# Reading substitutions in a minibinder against a CheY-like response regulator

The target is a CheY-like two-component response regulator from Rhodospirillales, possibly one domain of a larger protein.

Target sequence: MDKQTIDYSRYRILVVEDQPFVRRTIVQILGQIGFRDIAEADNGESAMFECIRVNPDLIVCDIDMKPVTGLQFLAHLRASTEAANPRAPVVFLTNHTESEIVKQAMALGVNGFVVKPPSFAALKERMDRLLGGR

Starting binder, 86 residues: QNSKDYIFLLFVEYDKKRGRLKMEVYARKRGSKKQKRREISPKEVKSLELEPVIDNEYVVNYRVKVTLKNGDVYRGGLVIWREPRQ

Folding the sequences together gives this model.
């Protein structure tokens, strides 16, 4: 099999975004890339419950959520004894590349960033980087 | 009191204004997409155990276990951001 060919349908992905329009757009883009098993959450606490329920292989998460923020979600996931994969790759969606937010996310072990609004190319590049090195 | 029909998640943050921890529990019945939230009062707490799972120059991320006086146990996390060195 060609190393450039990824079977995205093998992977379970969780999309965490509180704005319904943005979330729907991300899900549509991931479907166009080839993902078929796409779970959704609209806040950080729901995302933690979904991590436990479906055990995603990777997560795309908005950093600016309430009441539980993306950083708080990441921190809780990494500390979780309930999630089967507390080290699941996380990519943050962000409006800004401010050095403080980037440092905080890196300190908690984030796996990447995509600037909002996400494009097909940006999301595909990130997904390929996380999945292609297996 | 912990039902096998429910999942409980503890969220802890430091409340700067009150100088104490704010602890909230979210409960979801298995198979449901709906959750309920309640705040844990300090008066209810028997013990609080913290285990660092990330500890670097920017952050300490703790695994948290809270045991209430009624015997209930909740698990979650607490992130503490380190202050810049003077």
């Amino acid at each position: 099999m060609d190393k450039q060919t990824i079977d995205y349908s093998r992977y379970r992905i969780l999309v965490v975004e509180d704005q319904p329009f943005v979330r729907r757009t991300i899900v549509q883009i991931l479907g166009q890339i080839g993902f078929r098993d796409i779970a959704e959450a609209d806040n950080g606490e729901s995302a933690m419950f979904e991590c436990i329920r479906v055990n995603p292989d990777l997560i795309v998460c908005d950093i600016d959520m309430k009441p539980v923020t993306g950083l708080q979600f990441l921190a809780h996931l990494r500390a979780s004894t309930e999630a089967a994969n507390p080290r699941a790759p996380v990519v943050f969606l962000t409006n800004h590349t401010e050095s403080e937010i980037v440092k905080q996310a890196m300190a908690l072990g984030v796996n990447g960033f995509v600037v909002k609004p996400p494009s097909f190319a940006a999301l595909k590049e990130r997904m390929d980087r996380l999945l292609g090195g297996r | 009191q912990n039902s096998k029909d429910y999942i409980f998640l503890l969220f802890v943050e430091y409340d700067k204004k009150r100088g104490r921890l704010k602890m909230e529990v979210y409960a979801r019945k298995r198979g449901s997409k709906k959750q309920k939230r309640r705040e844990i009062s300090p008066k209810e707490v028997k013990s609080l155990e913290l285990e660092p799972v990330i500890d670097n120059e920017y952050v300490v991320n703790y695994r948290v276990k809270v045991t209430l006086k009624n015997g209930d146990v909740y698990r979650g996390g607490l992130v503490i951001w380190r202050e810049p060195r003077q």

The site is mostly helical. It includes a stretch from target Glu45 to Arg53, where Met48 and Phe49 lie among charged residues, a region around Ala75 and His76, and a patch at Ala107 and Leu108. The binder meets it mainly with β-strands.

All structures and outcomes here are a model's predictions, untested by experiment. Each round changes the running best, at first the starting binder, and its substitutions are carried forward only if the variant ranks better.

## Round 1: Tyr58 to Glu

Binder Tyr58 sits in a loop and rests against target Ala107. What happens with an acid there?

Result: The variant ranks far worse. The model cannot place it with confidence, so there are no new contacts to read. A charged group probably covers alanine's methyl less well than an aromatic ring does.

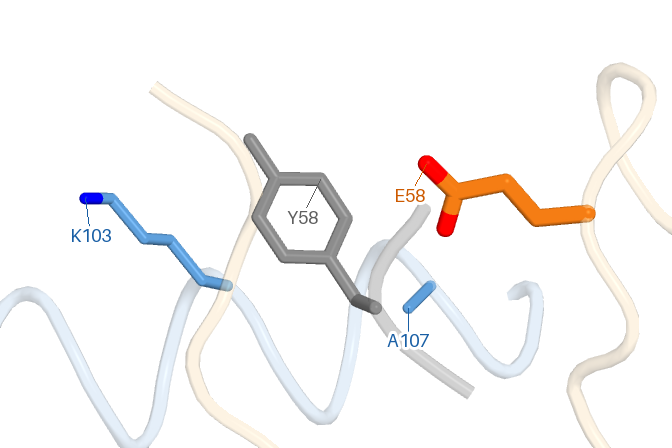
Tyr58 to Glu, laid onto the earlier pose near target Lys103 and Ala107, with the old side chain gray, the new one orange and target residues blue. Here and below, any dashes link polar atoms that lie close in one sampled model; a bond that most other predictions lack is treated as absent in the text.

## Round 2: Glu13 to Gln, Gln35 to Phe, Arg63 to Glu

Binder Glu13 hydrogen-bonds to target Gln72. Loop residue Gln35 bonds to target Ser46 and touches Phe49, while Arg63 bonds to the backbone of target Ala79 and touches Thr81. How does the trio fare?

Result: It is less likely to bind, by the model. Phe35 lies against target Glu45, Ser46 and Phe49, but Gln13 only grazes Gln72 and Glu63 loses the backbone bond. The lost bonds may outweigh the added packing, though no single substitution can be blamed.

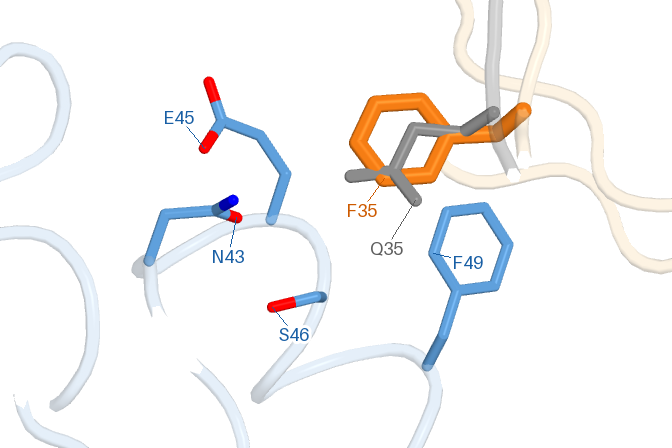
Gln35 to Phe, with target Glu45, Ser46 and Phe49.

## Round 3: Leu9 to Trp, Phe11 to Leu, Arg28 to His

On the binder's first strand, Leu9 touches target Met48, Phe49 and Ile52, and Phe11 touches Glu45, Met48, Val68 and His76. Binder Arg28 lies on target Phe49 and forms a salt bridge with Glu50. What does resizing them do?

Result: The set is predicted to destabilize the complex greatly. Trp9 leaves target Ile52 and spreads into Phe11's former place, Leu11 keeps only His76, and His28 loses the salt bridge. The bulky tryptophan may be crowding its neighbors.

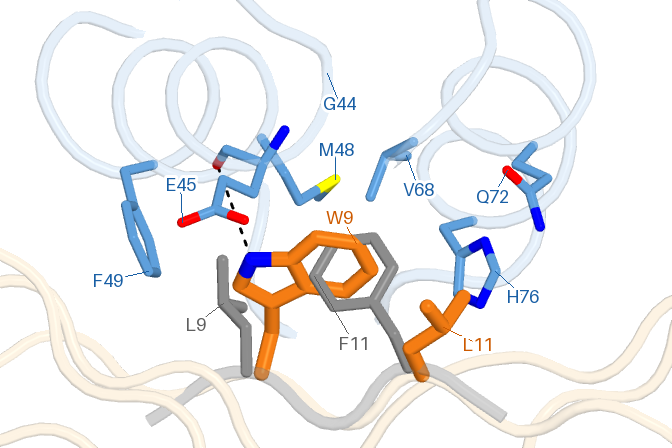
Leu9 to Trp and Phe11 to Leu, with target Met48, Phe49, Val68 and His76.

## Round 4: Phe11 to Tyr, Lys33 to Pro, Tyr58 to Arg

Binder Phe11 lies by target Met48 and Val68, and Tyr58 by Ala107. Loop residue Lys33 pairs with target Glu50, close to the like-charged Arg53. How does the binder take these changes?

Result: It ranks far worse, with no reliable placement. Losing the ring at 58 is a suspect, but the added hydroxyl at 11 or the rigid proline could contribute.

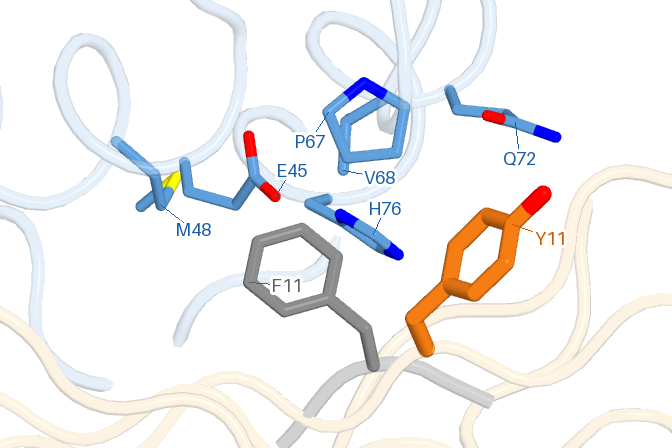
Phe11 to Tyr, with target Glu45, Met48, Val68 and His76.

## Round 5: Leu9 to Asp, Phe11 to Tyr, Tyr58 to Ala

Binder Leu9 and Phe11 share target Met48, while Tyr58 covers Ala107. What follows from an acid, a hydroxyl and a much shorter side chain?

Result: By the model, binding is far less likely, and the arrangement is uncertain. Asp9 would put a charge against nonpolar surface and Ala58 would offer little cover, but their effects cannot be separated.

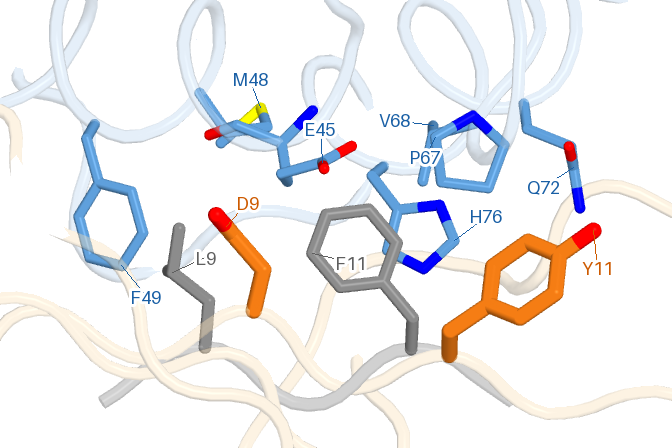
Leu9 to Asp and Phe11 to Tyr, laid onto the earlier pose near target Met48, Phe49 and Val68.

## Round 6: Tyr58 to Gln

Binder Tyr58, which contacts target Ala107, becomes a neutral amide. Does charge make the difference here?

Result: Gln58 also ranks far worse and yields no trustworthy pose. Negative charge alone therefore seems not to explain round 1; both variants lack the ring.

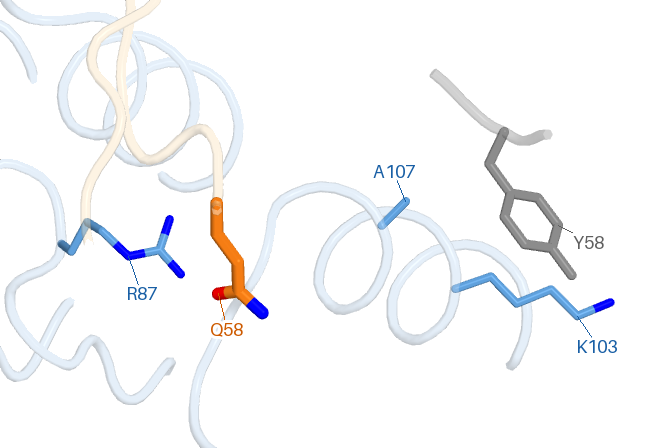
Tyr58 to Gln, laid onto the earlier pose near target Lys103 and Ala107.

## Round 7: Phe11 to Leu, Tyr26 to Leu, Arg75 to Asn

Binder Phe11 reaches from target Glu45 to His76, Tyr26 lies on Glu45 and Phe49, and Arg75 just brushes Thr81. What comes of smaller residues at these strand positions?

Result: The ranking is about the same, so the running best stays. Leu11 touches only target Glu45, Leu26 keeps the tyrosine's partners, and Asn75 hydrogen-bonds to Glu82. The salt bridges to target Glu50 vanish while binder Arg37 forms one with Glu45. Gains may offset losses, and Phe11 appears replaceable in this setting.

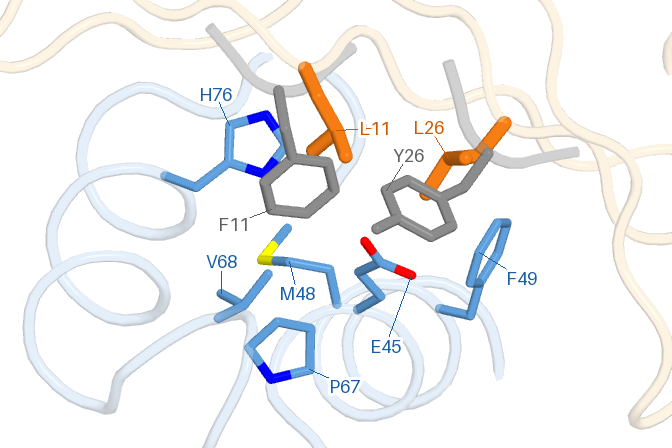
Phe11 to Leu and Tyr26 to Leu, with target Glu45, Met48 and Phe49.

## Round 8: Phe11 to Thr, Gln35 to Arg, Gly76 to Val

Binder Phe11 touches target Met48 and Val68, Gln35 bonds to Ser46, and loop residue Gly76 skims His76 and Ala79. How do these replacements combine?

Result: Strong destabilization is predicted, and the model settles on no dependable placement. Threonine may be too small and polar for position 11, or valine may strain a loop shaped by glycine; the cause is unresolved.

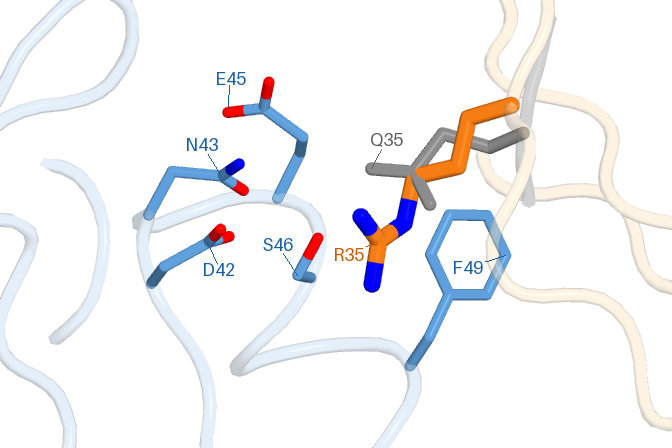
Gln35 to Arg, laid onto the earlier pose near target Glu45, Ser46 and Phe49.

## Round 9: Gly77 to Asp

Binder Gly77, in a strand, makes only glancing contact with target His76 and Ala79. What does adding a side chain do?

Result: The design ranks worse. Asp77 touches target Ala75 and hydrogen-bonds to His76, while binder Phe11 slips off Met48. The new bond may not repay the cost of fitting a charged group into a tight space.

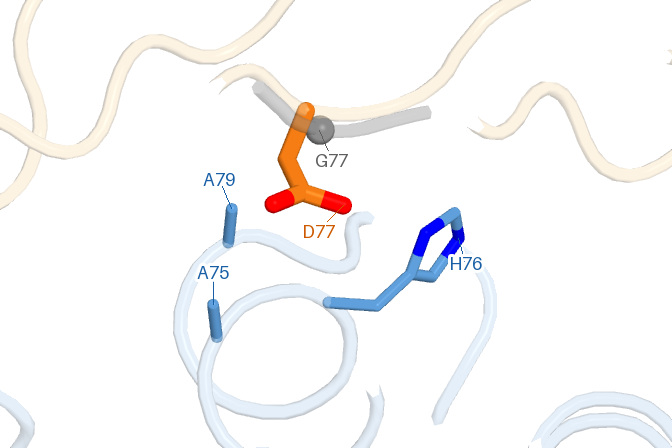
Gly77 to Asp, with target Ala75, His76 and Ala79.

## Round 10: Tyr26 to Ser, Arg28 to Leu, Asn56 to Leu

Binder Tyr26 and Arg28 both touch target Phe49, with Arg28 also pairing with Glu50. Asn56 hydrogen-bonds to the backbone of target Ala107. How much do these side chains matter?

Result: Binding is about as likely as before, by the model, and the variant is not kept. Ser26 bonds to target Glu45, both it and Leu28 still touch Phe49, and Leu56 rests on Ala107. Retained packing, plus a salt bridge from binder Arg37 to target Glu45, may compensate for the lost polar contacts.

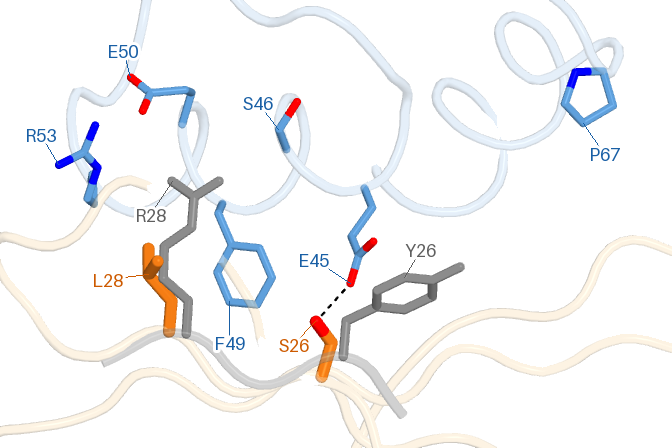
Tyr26 to Ser and Arg28 to Leu, with target Glu45, Phe49 and Glu50.

## Round 11: Leu10 to Tyr

Binder Leu10, on the first strand, hardly meets target His76. What does a larger, aromatic residue bring?

Result: It ranks far worse. The backbone of Tyr10 bonds to target His76, and binder Lys33 loses its salt bridge, which does little to explain so large a drop. Since side chains alternate along a strand, this one probably faces away from the target, where tyrosine could disturb the binder's fold.

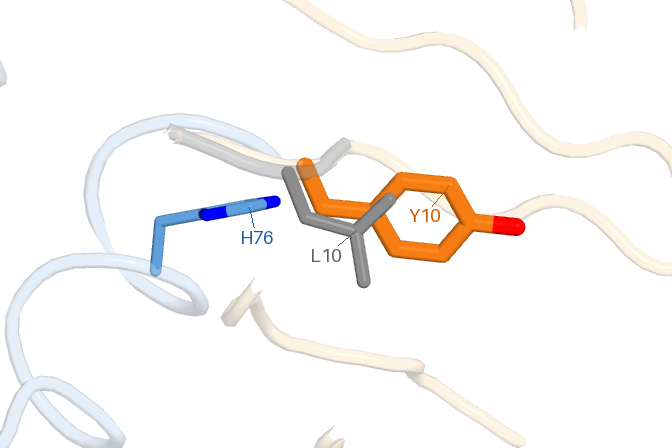
Leu10 to Tyr, with target His76.

## Round 12: Tyr58 to Arg

Binder Tyr58, lying against target Ala107, now changes to arginine alone. Can a long, positive side chain stand in?

Result: The model finds binding much less likely and the pose uncertain. This substitution could account for round 4 by itself. Acidic, neutral and basic replacements all fare poorly, suggesting that tyrosine's ring matters for packing or loop shape.

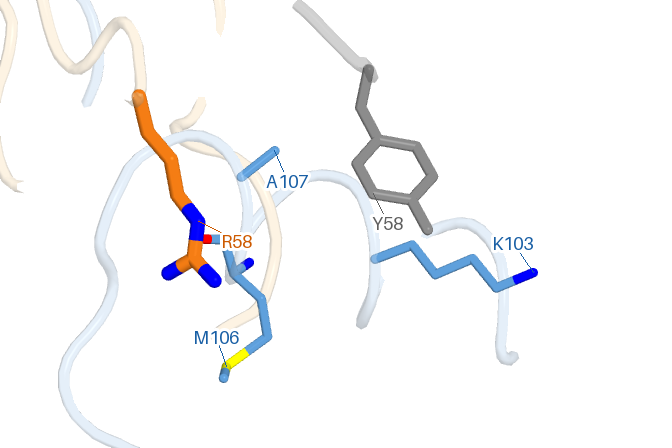
Tyr58 to Arg, laid onto the earlier pose near target Lys103, Met106 and Ala107.

## Round 13: Met23 to Gln, Gln35 to Ser, Ile80 to Val

Binder strand residues Met23 and Ile80 have no lasting contact with the target, whereas Gln35 meets target Ser46 and Phe49. Where does this combination rank?

Result: It ranks worse. Ser35 bonds to target Glu45 but leaves Phe49, and binder Arg28 switches from Glu50 to Glu45. Gln23 and Val80 remain clear of the target. Reduced cover of Phe49 or looser packing within the binder could be responsible.

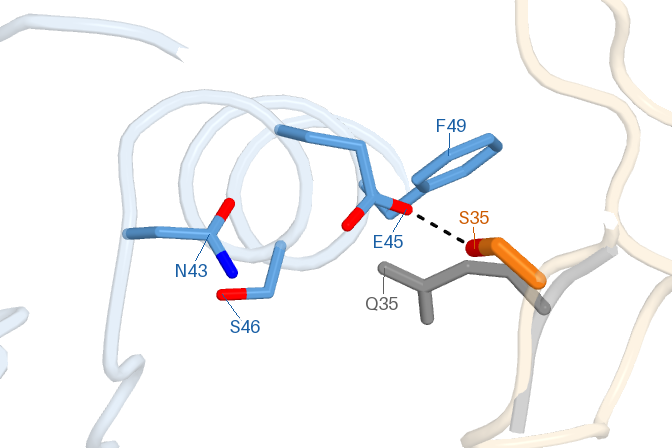
Gln35 to Ser, with target Glu45, Ser46 and Phe49.

## Round 14: Phe11 to Ser, Tyr26 to His, Lys33 to Tyr

Binder Phe11 contacts target Met48, Val68 and their neighbors, Tyr26 touches Glu45 and Phe49, and Lys33 pairs with Glu50. What becomes of the complex?

Result: It is predicted to be greatly destabilized, and the binder moves. Ser11 and Tyr33 disengage, while His26 bonds to target Glu45 and touches Pro67. Binder Phe8 takes over much of Phe11's surface, and Ile7 leaves target Phe49 and Ile52. The move suggests this surface favors a sizable nonpolar partner.

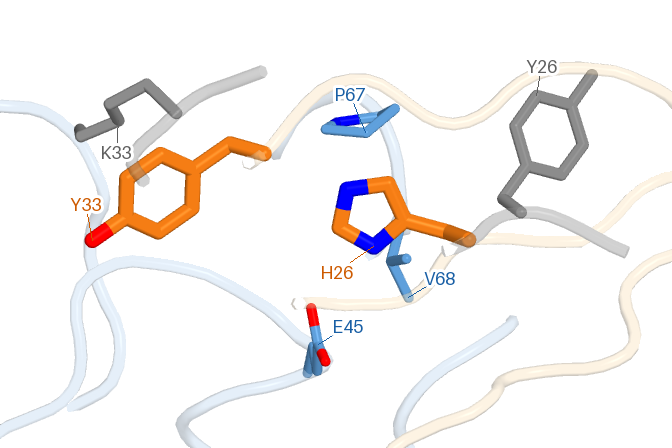
Tyr26 to His and Lys33 to Tyr, with the old binder laid onto the new pose near target Glu45, Pro67 and Val68.

## Round 15: Gln35 to Ile

Binder Gln35 hydrogen-bonds to target Ser46 and touches Phe49. What happens when a branched hydrocarbon replaces the amide?

Result: The variant ranks better and becomes the running best. Ile35 nestles against target Glu45, Ser46 and Phe49. Elsewhere, binder Asn2 bonds to target Glu82, Lys33 loses its salt bridge, and Arg28 nears Arg53. Nonpolar packing seems worth more here than an exposed hydrogen bond. Phe35 had the same partners in round 2, where the accompanying substitutions may have masked a benefit.

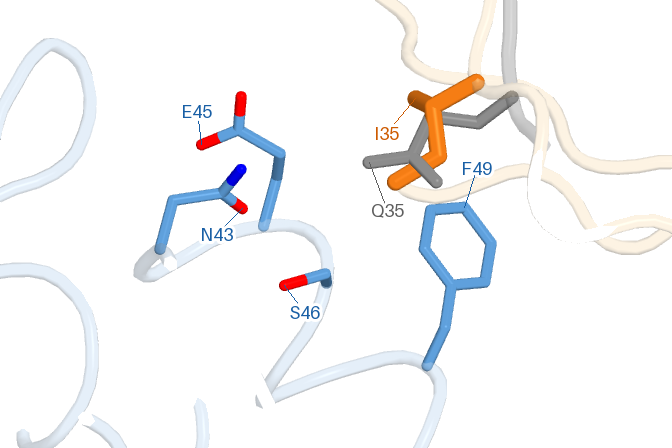
Gln35 to Ile, with target Glu45, Ser46 and Phe49.

## Round 16: Tyr58 to Glu

Binder Tyr58 still rests on target Ala107. With Ile35 in place, how does glutamate fare?

Result: Binding is again far less likely, by the model, which offers no clear placement. Ile35 apparently cannot make up for the missing tyrosine.

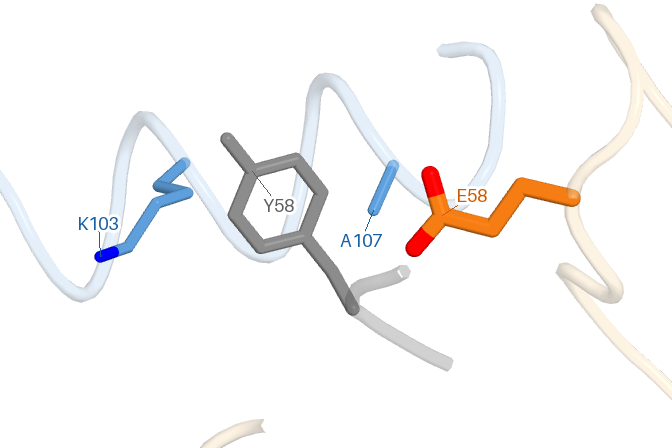
Tyr58 to Glu, laid onto the earlier pose near target Lys103 and Ala107.

## Round 17: Ile7 to Val, Val66 to Ala, Val79 to Leu

Binder Ile7 touches target Phe49 and Ile52, Val66 stays off the interface, and Val79 now only brushes Ala75 and Leu108. What do these nonpolar exchanges in the strands do?

Result: Together they are predicted to stabilize the complex, and all are kept. Leu79 fits against target Gln72, Ala75 and Leu108, Val7 retains only Phe49, and Ala66 stays clear. The backbone of binder Gly77 bonds to target His76, while Leu9 and Leu10 lose contact with that histidine and Glu13 loses its bond to Gln72. Leucine's longer reach is a plausible cause, though no variant isolates it.

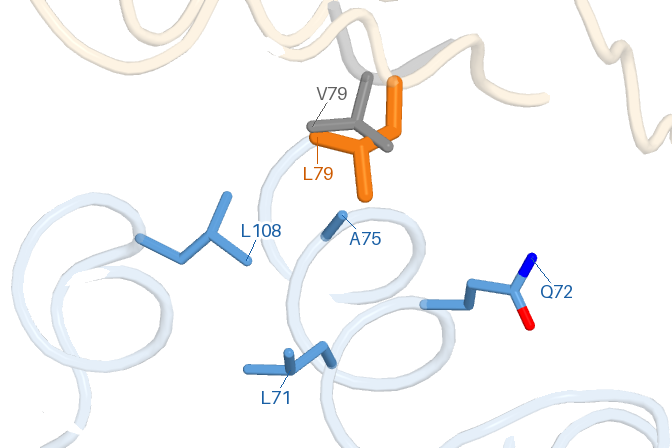
Val79 to Leu, with target Leu71, Gln72, Ala75 and Leu108.

## The overall best design

The best design carries Ile7 to Val, Gln35 to Ile, Val66 to Ala and Val79 to Leu. It ranks better than the start, and the model is confident in its interface.

Final sequence: QNSKDYVFLLFVEYDKKRGRLKMEVYARKRGSKKIKRREISPKEVKSLELEPVIDNEYVVNYRVKATLKNGDVYRGGLLIWREPRQ

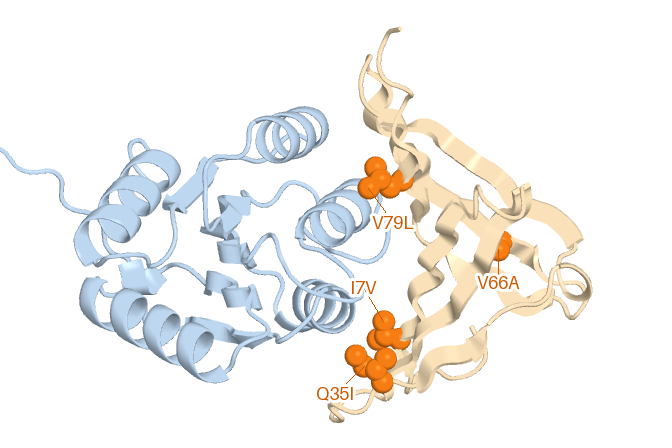
The final complex, with the target pale blue, the binder pale orange and the side chains that differ from the start as orange spheres.

## What this target wants from a binder

The predictions favor nonpolar cover at both ends of the site. Around target Met48 and Phe49, that means binder Leu9, Ile35 and a sizable nonpolar residue at 11. Around target Ala75, Ala107 and Leu108, it means binder Val59, Leu79, Trp81 and above all Tyr58, for which no tested replacement holds up.

Binder Asn61 and Arg63 hydrogen-bond to the target's backbone in the best design, though neither is tested alone. Positions 26, 28 and 56 appear more flexible, and Glu13's hydrogen bond and Lys33's salt bridge seem dispensable.

The predictions argue against replacing Tyr58, putting tyrosine at 10 or putting aspartate at 77. With less certainty, since these come in combinations, they also disfavor tryptophan or aspartate at 9 and tyrosine or small polar residues at 11.